# Side-chain replacements in a minibinder against a DUF424 protein

The target was an archaeal DUF424 domain-containing protein.

Target sequence: MMYLKIHDGKGGKVVAVCDRELIGKVLEEGDVFIDLDKYRGFYIGDISDDGAVREALKSFDSANLVGERAVNVALHMNLAEKGDIMYINTTPYIQLYRIEGGEGV

Starting binder sequence: GISEAEIKKALKKVLKELKALESDDPDALADFAILAAEVLATPGLPTRIKRLLYRVDQAAQTGNKKEREKAIEEVKEEIKR

Backbone model:
């Protein structure tokens, strides 16, 4: 299970997804710092399965995915390749942007 | 396309929201992410500015304090050009 929140402003749509068990943690390694406690409200909307996250990822200006389950949904949708995935300790994460002619790193 | 003045106006908003990440505001990350996505979606945005915003957004979302401070300085430098 994952947390899913869609931030839909007038000019930008951001999809935030985080594996449920990561909420409340502060992840830190080198230059990477992800505060899932302070910013839990960025991710906490609906508790969602893979299908709901897949549906949300059909449309976005950007997407922020943290955790193995969240990242795997994007990989299965071909929104990213394994080589694009970043890691903090053993936790994968990625930021996705909608761009013409290629979904990017 | 977008004018240089419009680019600078957008970057000033980005700078404000980027600096807000140093505060205790738990909404600052979402506010920044929405603004960055909005600016990145602007038709005609120069590649130079897109690349800057990708680096800045990565620093905002996943960077430590040092990386966020570097991003602030990069945005300031671009505004001054």
């Amino acid at each position: 299970m994952m947390y899913l929140k869609i931030h839909d402003g007038k000019g930008g749509k951001v999809v935030a997804v985080c594996d449920r068990e990561l909420i409340g943690k502060v992840l830190e390694e080198g230059d990477v710092f992800i505060d899932l406690d302070k910013y839990r409200g960025f991710y906490i909307g609906d508790i969602s399965d893979d299908g709901a996250v897949r549906e949300a990822l059909k449309s976005f200006d950007s997407a922020n995915l943290v955790g193995e389950r969240a990242v795997n949904v994007a990989l299965h949708m071909n929104l990213a390749e394994k080589g694009d995935i970043m890691y903090i300790n053993t936790t994968p994460y990625i930021q996705l942007y909608r761009i013409e002619g290629g979904e990017g790193v | 396309g977008i004018s240089e003045a419009e680019i600078k106006k957008a970057l000033k908003k980005v700078l404000k929201e980027l600096k807000a990440l140093e505060s205790d505001d738990p909404d600052a990350l979402a506010d920044f992410a929405i603004l960055a996505a909005e600016v990145l979606a602007t038709p005609g945005l120069p590649t130079r500015i897109k690349r800057l915003l990708y680096r800045v957004d990565q620093a905002a979302q996943t960077g430590n304090k040092k990386e966020r401070e570097k991003a602030i300085e990069e945005v300031k430098e671009e505004i001054k050009r």

All structures, and all verdicts on whether a replacement strengthened, weakened or maintained binding, were computed rather than measured.

## Helical contacts from target D31 to Y97

The first mutant, E67Q in binder helix 4, scored far below the starting design. Glutamine removed a negative charge beside target D31 and hydrogen-bonded to its backbone. However, binder T62 and N64 lost their hydrogen bonds to the target backbone at F33, G30 and D31, which probably outweighed any relief from repulsion.

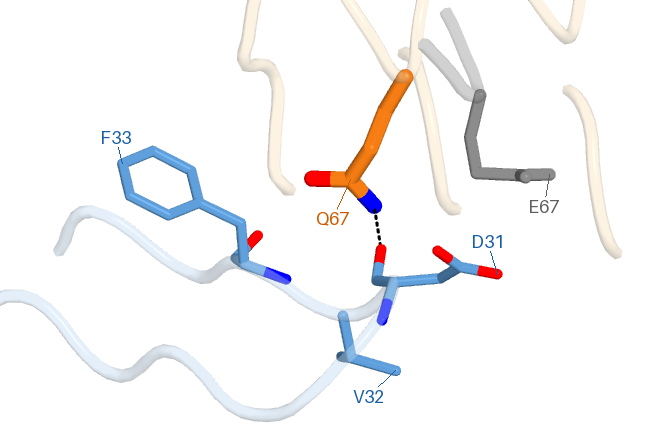
E67Q near target D31, V32 and F33, with the old side chain gray, the new one orange and target residues blue. Here and below, any dashes link polar atoms that lie close in one sampled model; the text counts only contacts that most of the models share.

P26L/Q61L scored below the running best, still the starting design. Binder loop residue 26 moved from grazing target K38 and Y39 to resting on G41, while residue 61 in helix 3 left target N64 and Q95 for F42. The binder shifted and its A30 and A33 lost contact with F42, but neither replacement could be blamed alone.

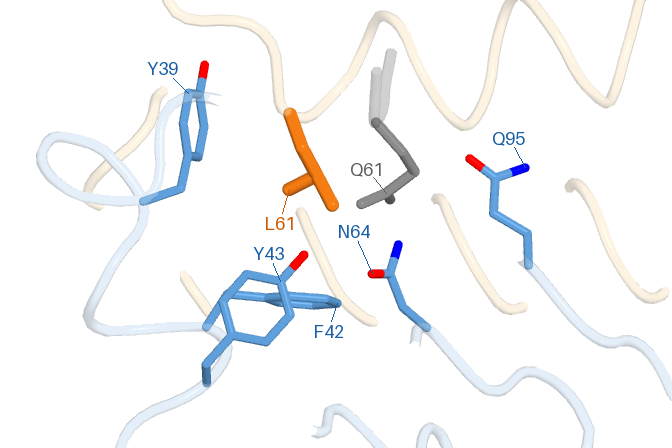
Q61L with target Y39, F42, Y43, N64 and Q95.

L40Q/Y54F, in helices 2 and 3, scored far below the running best. Both positions still lay against target Y97, although one had become polar and the other had lost a hydroxyl. Elsewhere, binder N64 again lost its bonds to target G30 and D31, a possible source of the decline.

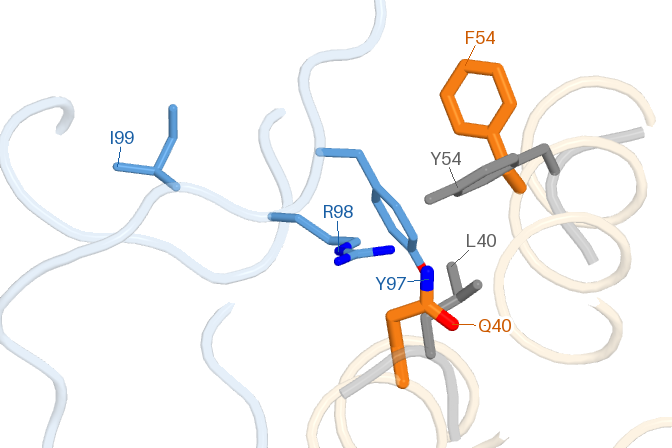
L40Q/Y54F with target Y97, R98 and I99.

Q58K/Q61H, in helix 3, scored above the starting design and became the running best. Position 58 remained peripheral. Histidine 61 preserved the packing against target N64 and Q95, reached F42 and added a hydrogen bond to N64. A polar ring plausibly suited this mixed surface, though the two replacements were not separated here.

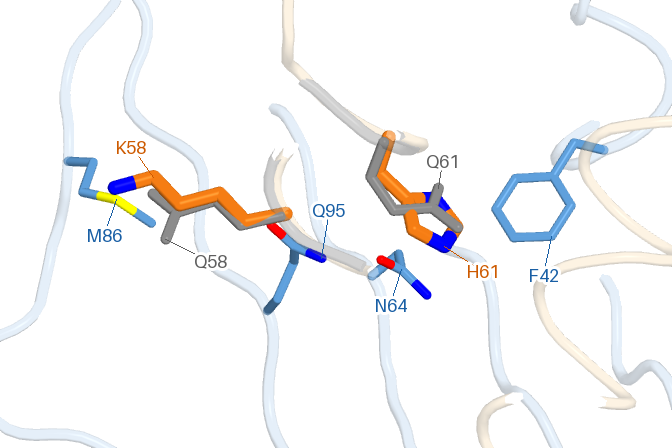
Q58K/Q61H with target F42, N64, M86 and Q95.

L29M/A41S, in helix 2, scored about level with the running best and was not retained. Methionine covered target Y39 and F42 as leucine had, and serine turned marginal contacts with target D61 and R98 into hydrogen bonds. Binder R68 gained a bond to Y39, but binder A30 left F42, so gains and losses may have cancelled.

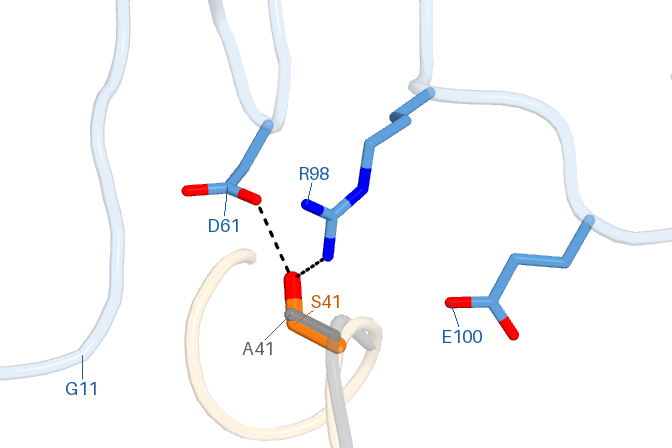
A41S with target G11, D61, R98 and E100.

With D57A in helix 3, the score fell far below the running best. Aspartate had hydrogen-bonded to target Q95 and Y97 and packed against the tyrosine, whereas alanine scarcely reached either. The carboxylate therefore appeared to be an important anchor for these two hydrogen-bond donors.

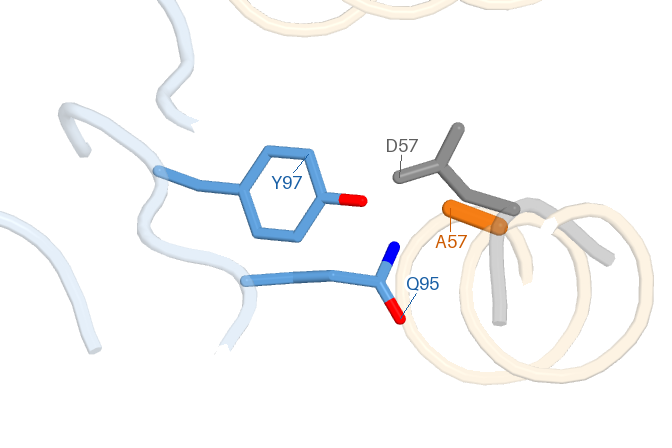
D57A with target Q95 and Y97.

L21I/A30R scored below the running best. In helix 1, residue 21 kept its backbone bond to target K38 and added one to Y39. In helix 2, arginine lay against target H7 instead of the F42 ring that alanine had touched. Losing that compact hydrophobic contact may have mattered, although its effect was not isolated.

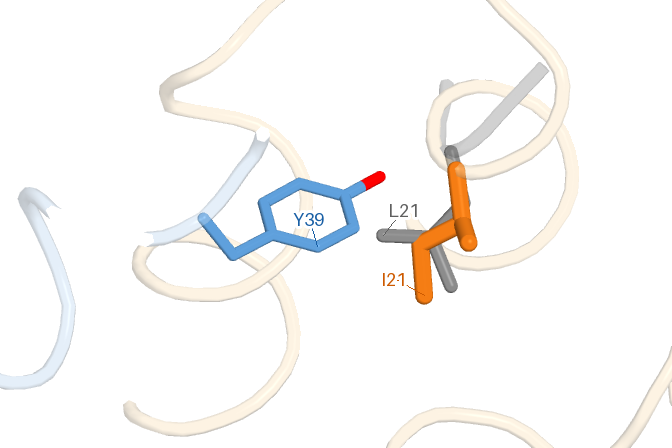
L21I with target Y39.

I34N/K50Y scored far below the running best. Isoleucine in helix 2 had rested against target H7, and lysine in helix 3 had formed a salt bridge with target E100. The mutant could not be placed reliably on the target, leaving its contacts and the share of each replacement unknown.

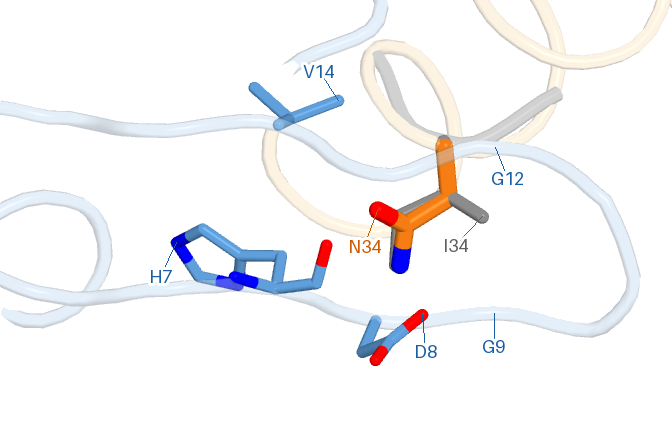
I34N, laid onto the earlier design's pose, with target H7, D8, G9, G12 and V14.

## The surfaces around target Y93 and D61

The mutant T62R/E67Y scored below the running best. Arginine, at the end of helix 3, retained threonine's backbone bond with target F33 and packing against I34 and Y93, and added a hydrogen bond to Q95. Tyrosine stayed against target D31 without the like charge. These contacts did not explain the decline.

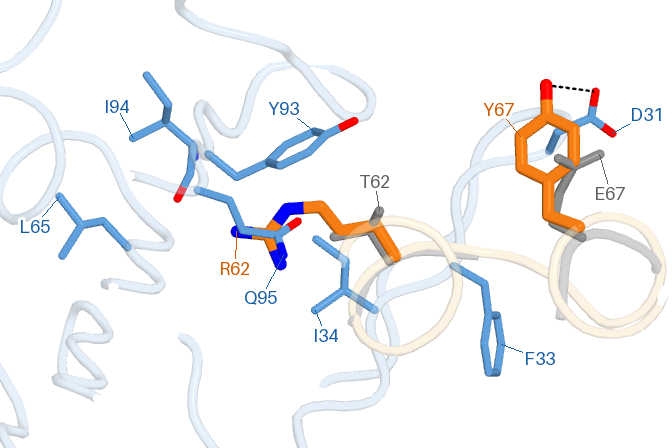
T62R/E67Y with target D31, F33, I34, Y93 and Q95.

A37H, in helix 2, also scored below the running best. Alanine had fitted against target G12, whereas histidine contacted target V14 and D61. Binder L40 lost its contact with target Y97, suggesting that the larger side chain disturbed the seating of the helix.

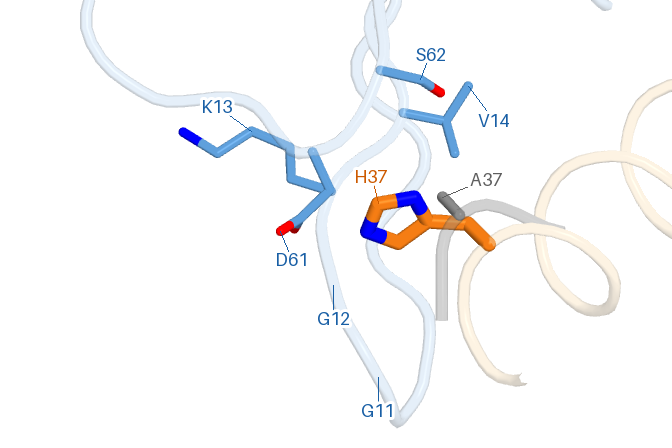
A37H with target G12, V14, D61 and S62.

One helical turn further along, A41K scored above the running best and was carried forward. Alanine had hardly reached the target, but lysine packed against target D61 and formed a salt bridge with it. Binder I34 also gained contact with target G11 and a backbone bond with G12. A long, positive side chain seemed well matched to this acidic site.

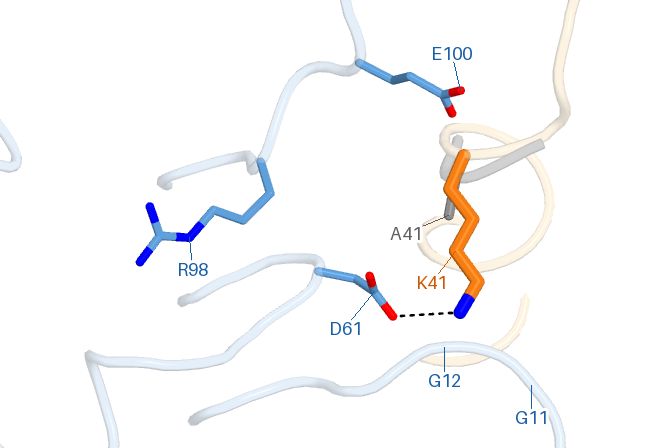
A41K with target G11, G12, D61, R98 and E100.

T62F lifted the score above the new running best and was also kept. Phenylalanine preserved the backbone bond with target F33 and extended the packing from target I34 and Y93 to N64, I94 and Q95. Binder H61 gained a hydrogen bond to Q95 as well. The broad ring probably covered surface that threonine had left unused.

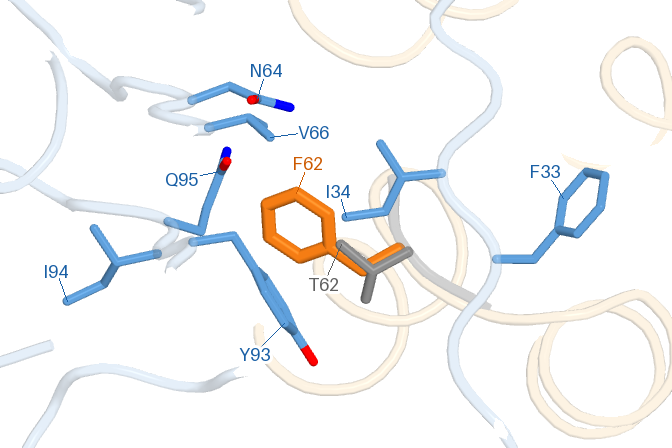
T62F with target F33, I34, N64, Y93, I94 and Q95.

At the same position, F62I scored far below the running best. The backbone bond with target F33 survived, but packing shrank to target I34 and Y93, and binder N64 lost its bond to target G30. Hydrophobicity alone was apparently insufficient, since isoleucine, β-branched like threonine, lacked the ring's reach and flat shape.

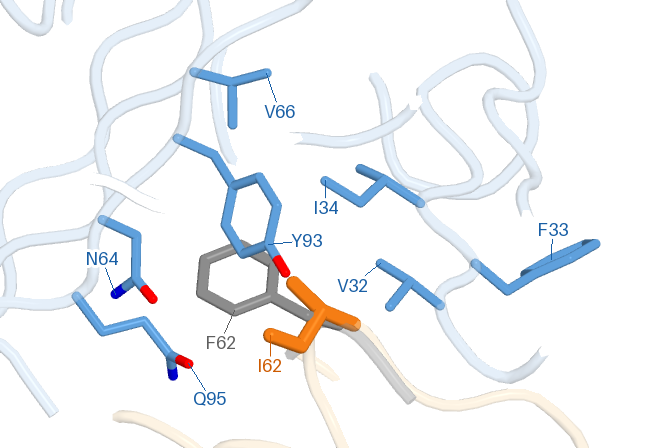
F62I with target F33, I34, N64, Y93 and Q95.

## The strand edge at target F33

R68L, in helix 4, scored about the same as the running best and was set aside. Arginine had only brushed target F33, and leucine made no persistent target contact. Binder L21 lost its backbone bond to target K38 at no evident cost.

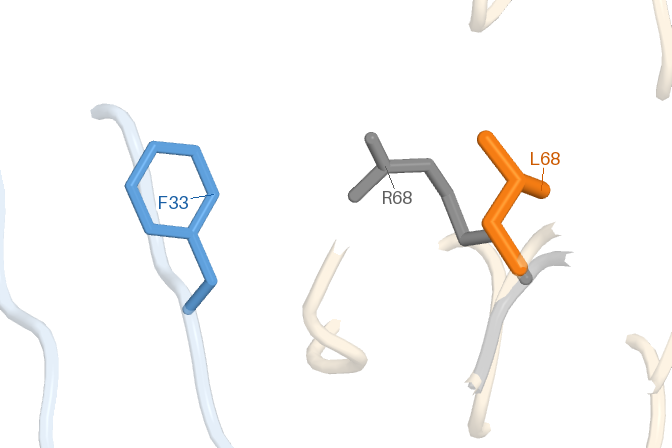
R68L with target F33.

The loop replacement G63H left the score essentially unchanged and was not adopted. Glycine had skirted target D31 and F33, and histidine added only a glancing contact with V32. The position seemed to have room for a side chain but little for it to engage.

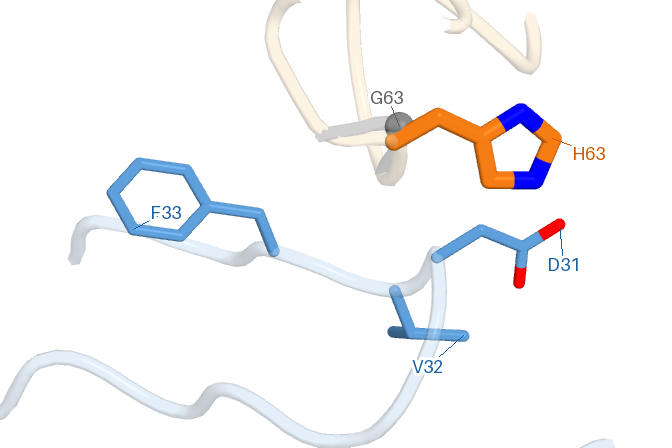
G63H with target D31, V32 and F33.

## The face around target V14 and F42

A33P, in helix 2, scored far below the running best. Alanine had touched target V14 and F42, but proline kept only V14, and binder I34 and A37 lost their interactions with target G12. Proline lacks the amide hydrogen used in helical bonding and may have distorted this closely fitted segment.

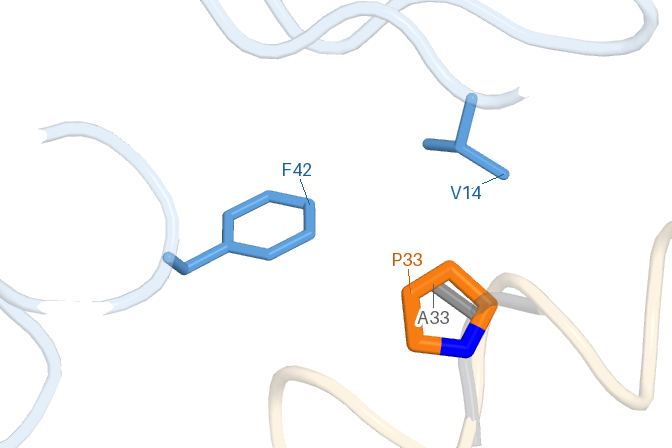
A33P with target V14 and F42.

A37R/Y54Q likewise scored far below the running best. Arginine exchanged alanine's contact with target G12 for a salt bridge to D61, packing against Y97 and a bond to the R98 backbone, while residue 54 lost its packing against Y97. The binder shifted, losing its bonds to target K38 and the contact of its A30 with target F42. Bulk at position 37 may again have been disruptive, but Y54Q could also have contributed.

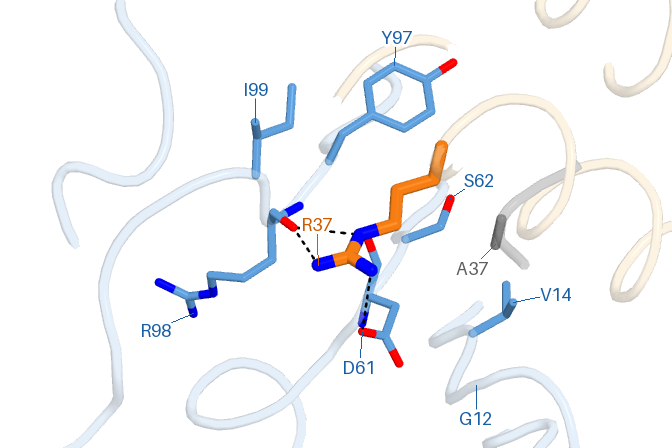
A37R with target G12, V14, D61, Y97 and R98.

The reversion H61Q scored roughly level with the running best, which retained histidine. Glutamine kept the hydrogen bond to target N64 but gave up the bond to Q95 and the packing against F42, N64 and Q95. Those contacts seemed dispensable in this background, a caution against crediting histidine alone for the earlier Q58K/Q61H gain.

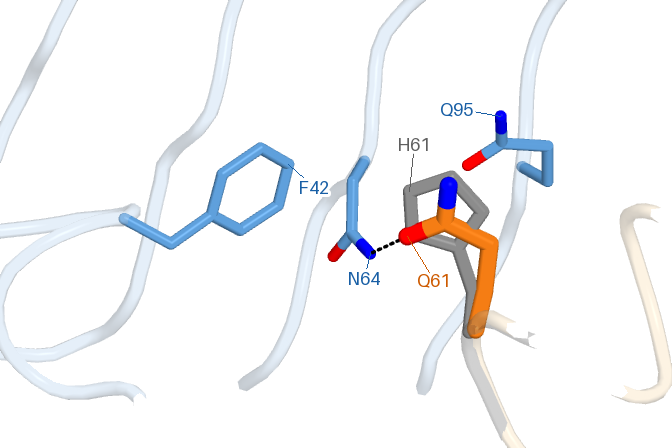
H61Q with target F42, N64 and Q95.

## The interface as a whole

The best design overall, A41K/Q58K/Q61H/T62F, scored far above the starting design and had a confidently predicted interface.

Final binder sequence: GISEAEIKKALKKVLKELKALESDDPDALADFAILAAEVLKTPGLPTRIKRLLYRVDKAAHFGNKKEREKAIEEVKEEIKR

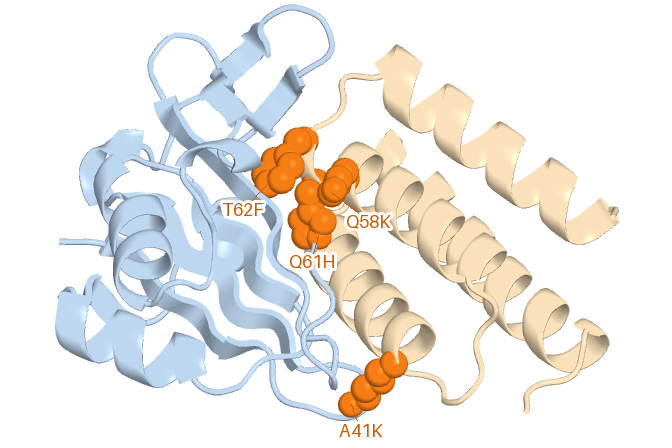
The final complex, with the target pale blue, the binder pale orange and side chains that differ from the start as orange spheres.

The predictions most clearly favored three binder side chains: phenylalanine at 62 across target I34, N64 and Y93 to Q95, lysine at 41 opposite target D61, and aspartate at 57 bonding to target Q95 and Y97. They also favored small residues where helix 2 approached target G12, V14 and F42, namely alanine at 33, 37 and, less certainly, 30. Paired replacements gave tentative support for retaining binder I34, L40, K50 and Y54. Position 61 accepted histidine or glutamine, both bonding to target N64, while 63 and 68 tolerated the replacements tried.

The changes to avoid, according to the models, were proline at 33, bulk at 37, truncation at 57 and a short branched residue at 62. Predicted binding also fell whenever binder N64 lost a hydrogen bond to the target backbone at G30 or D31. The predictions thus favored preserving that loop contact along with binder E67, despite its like charge beside target D31.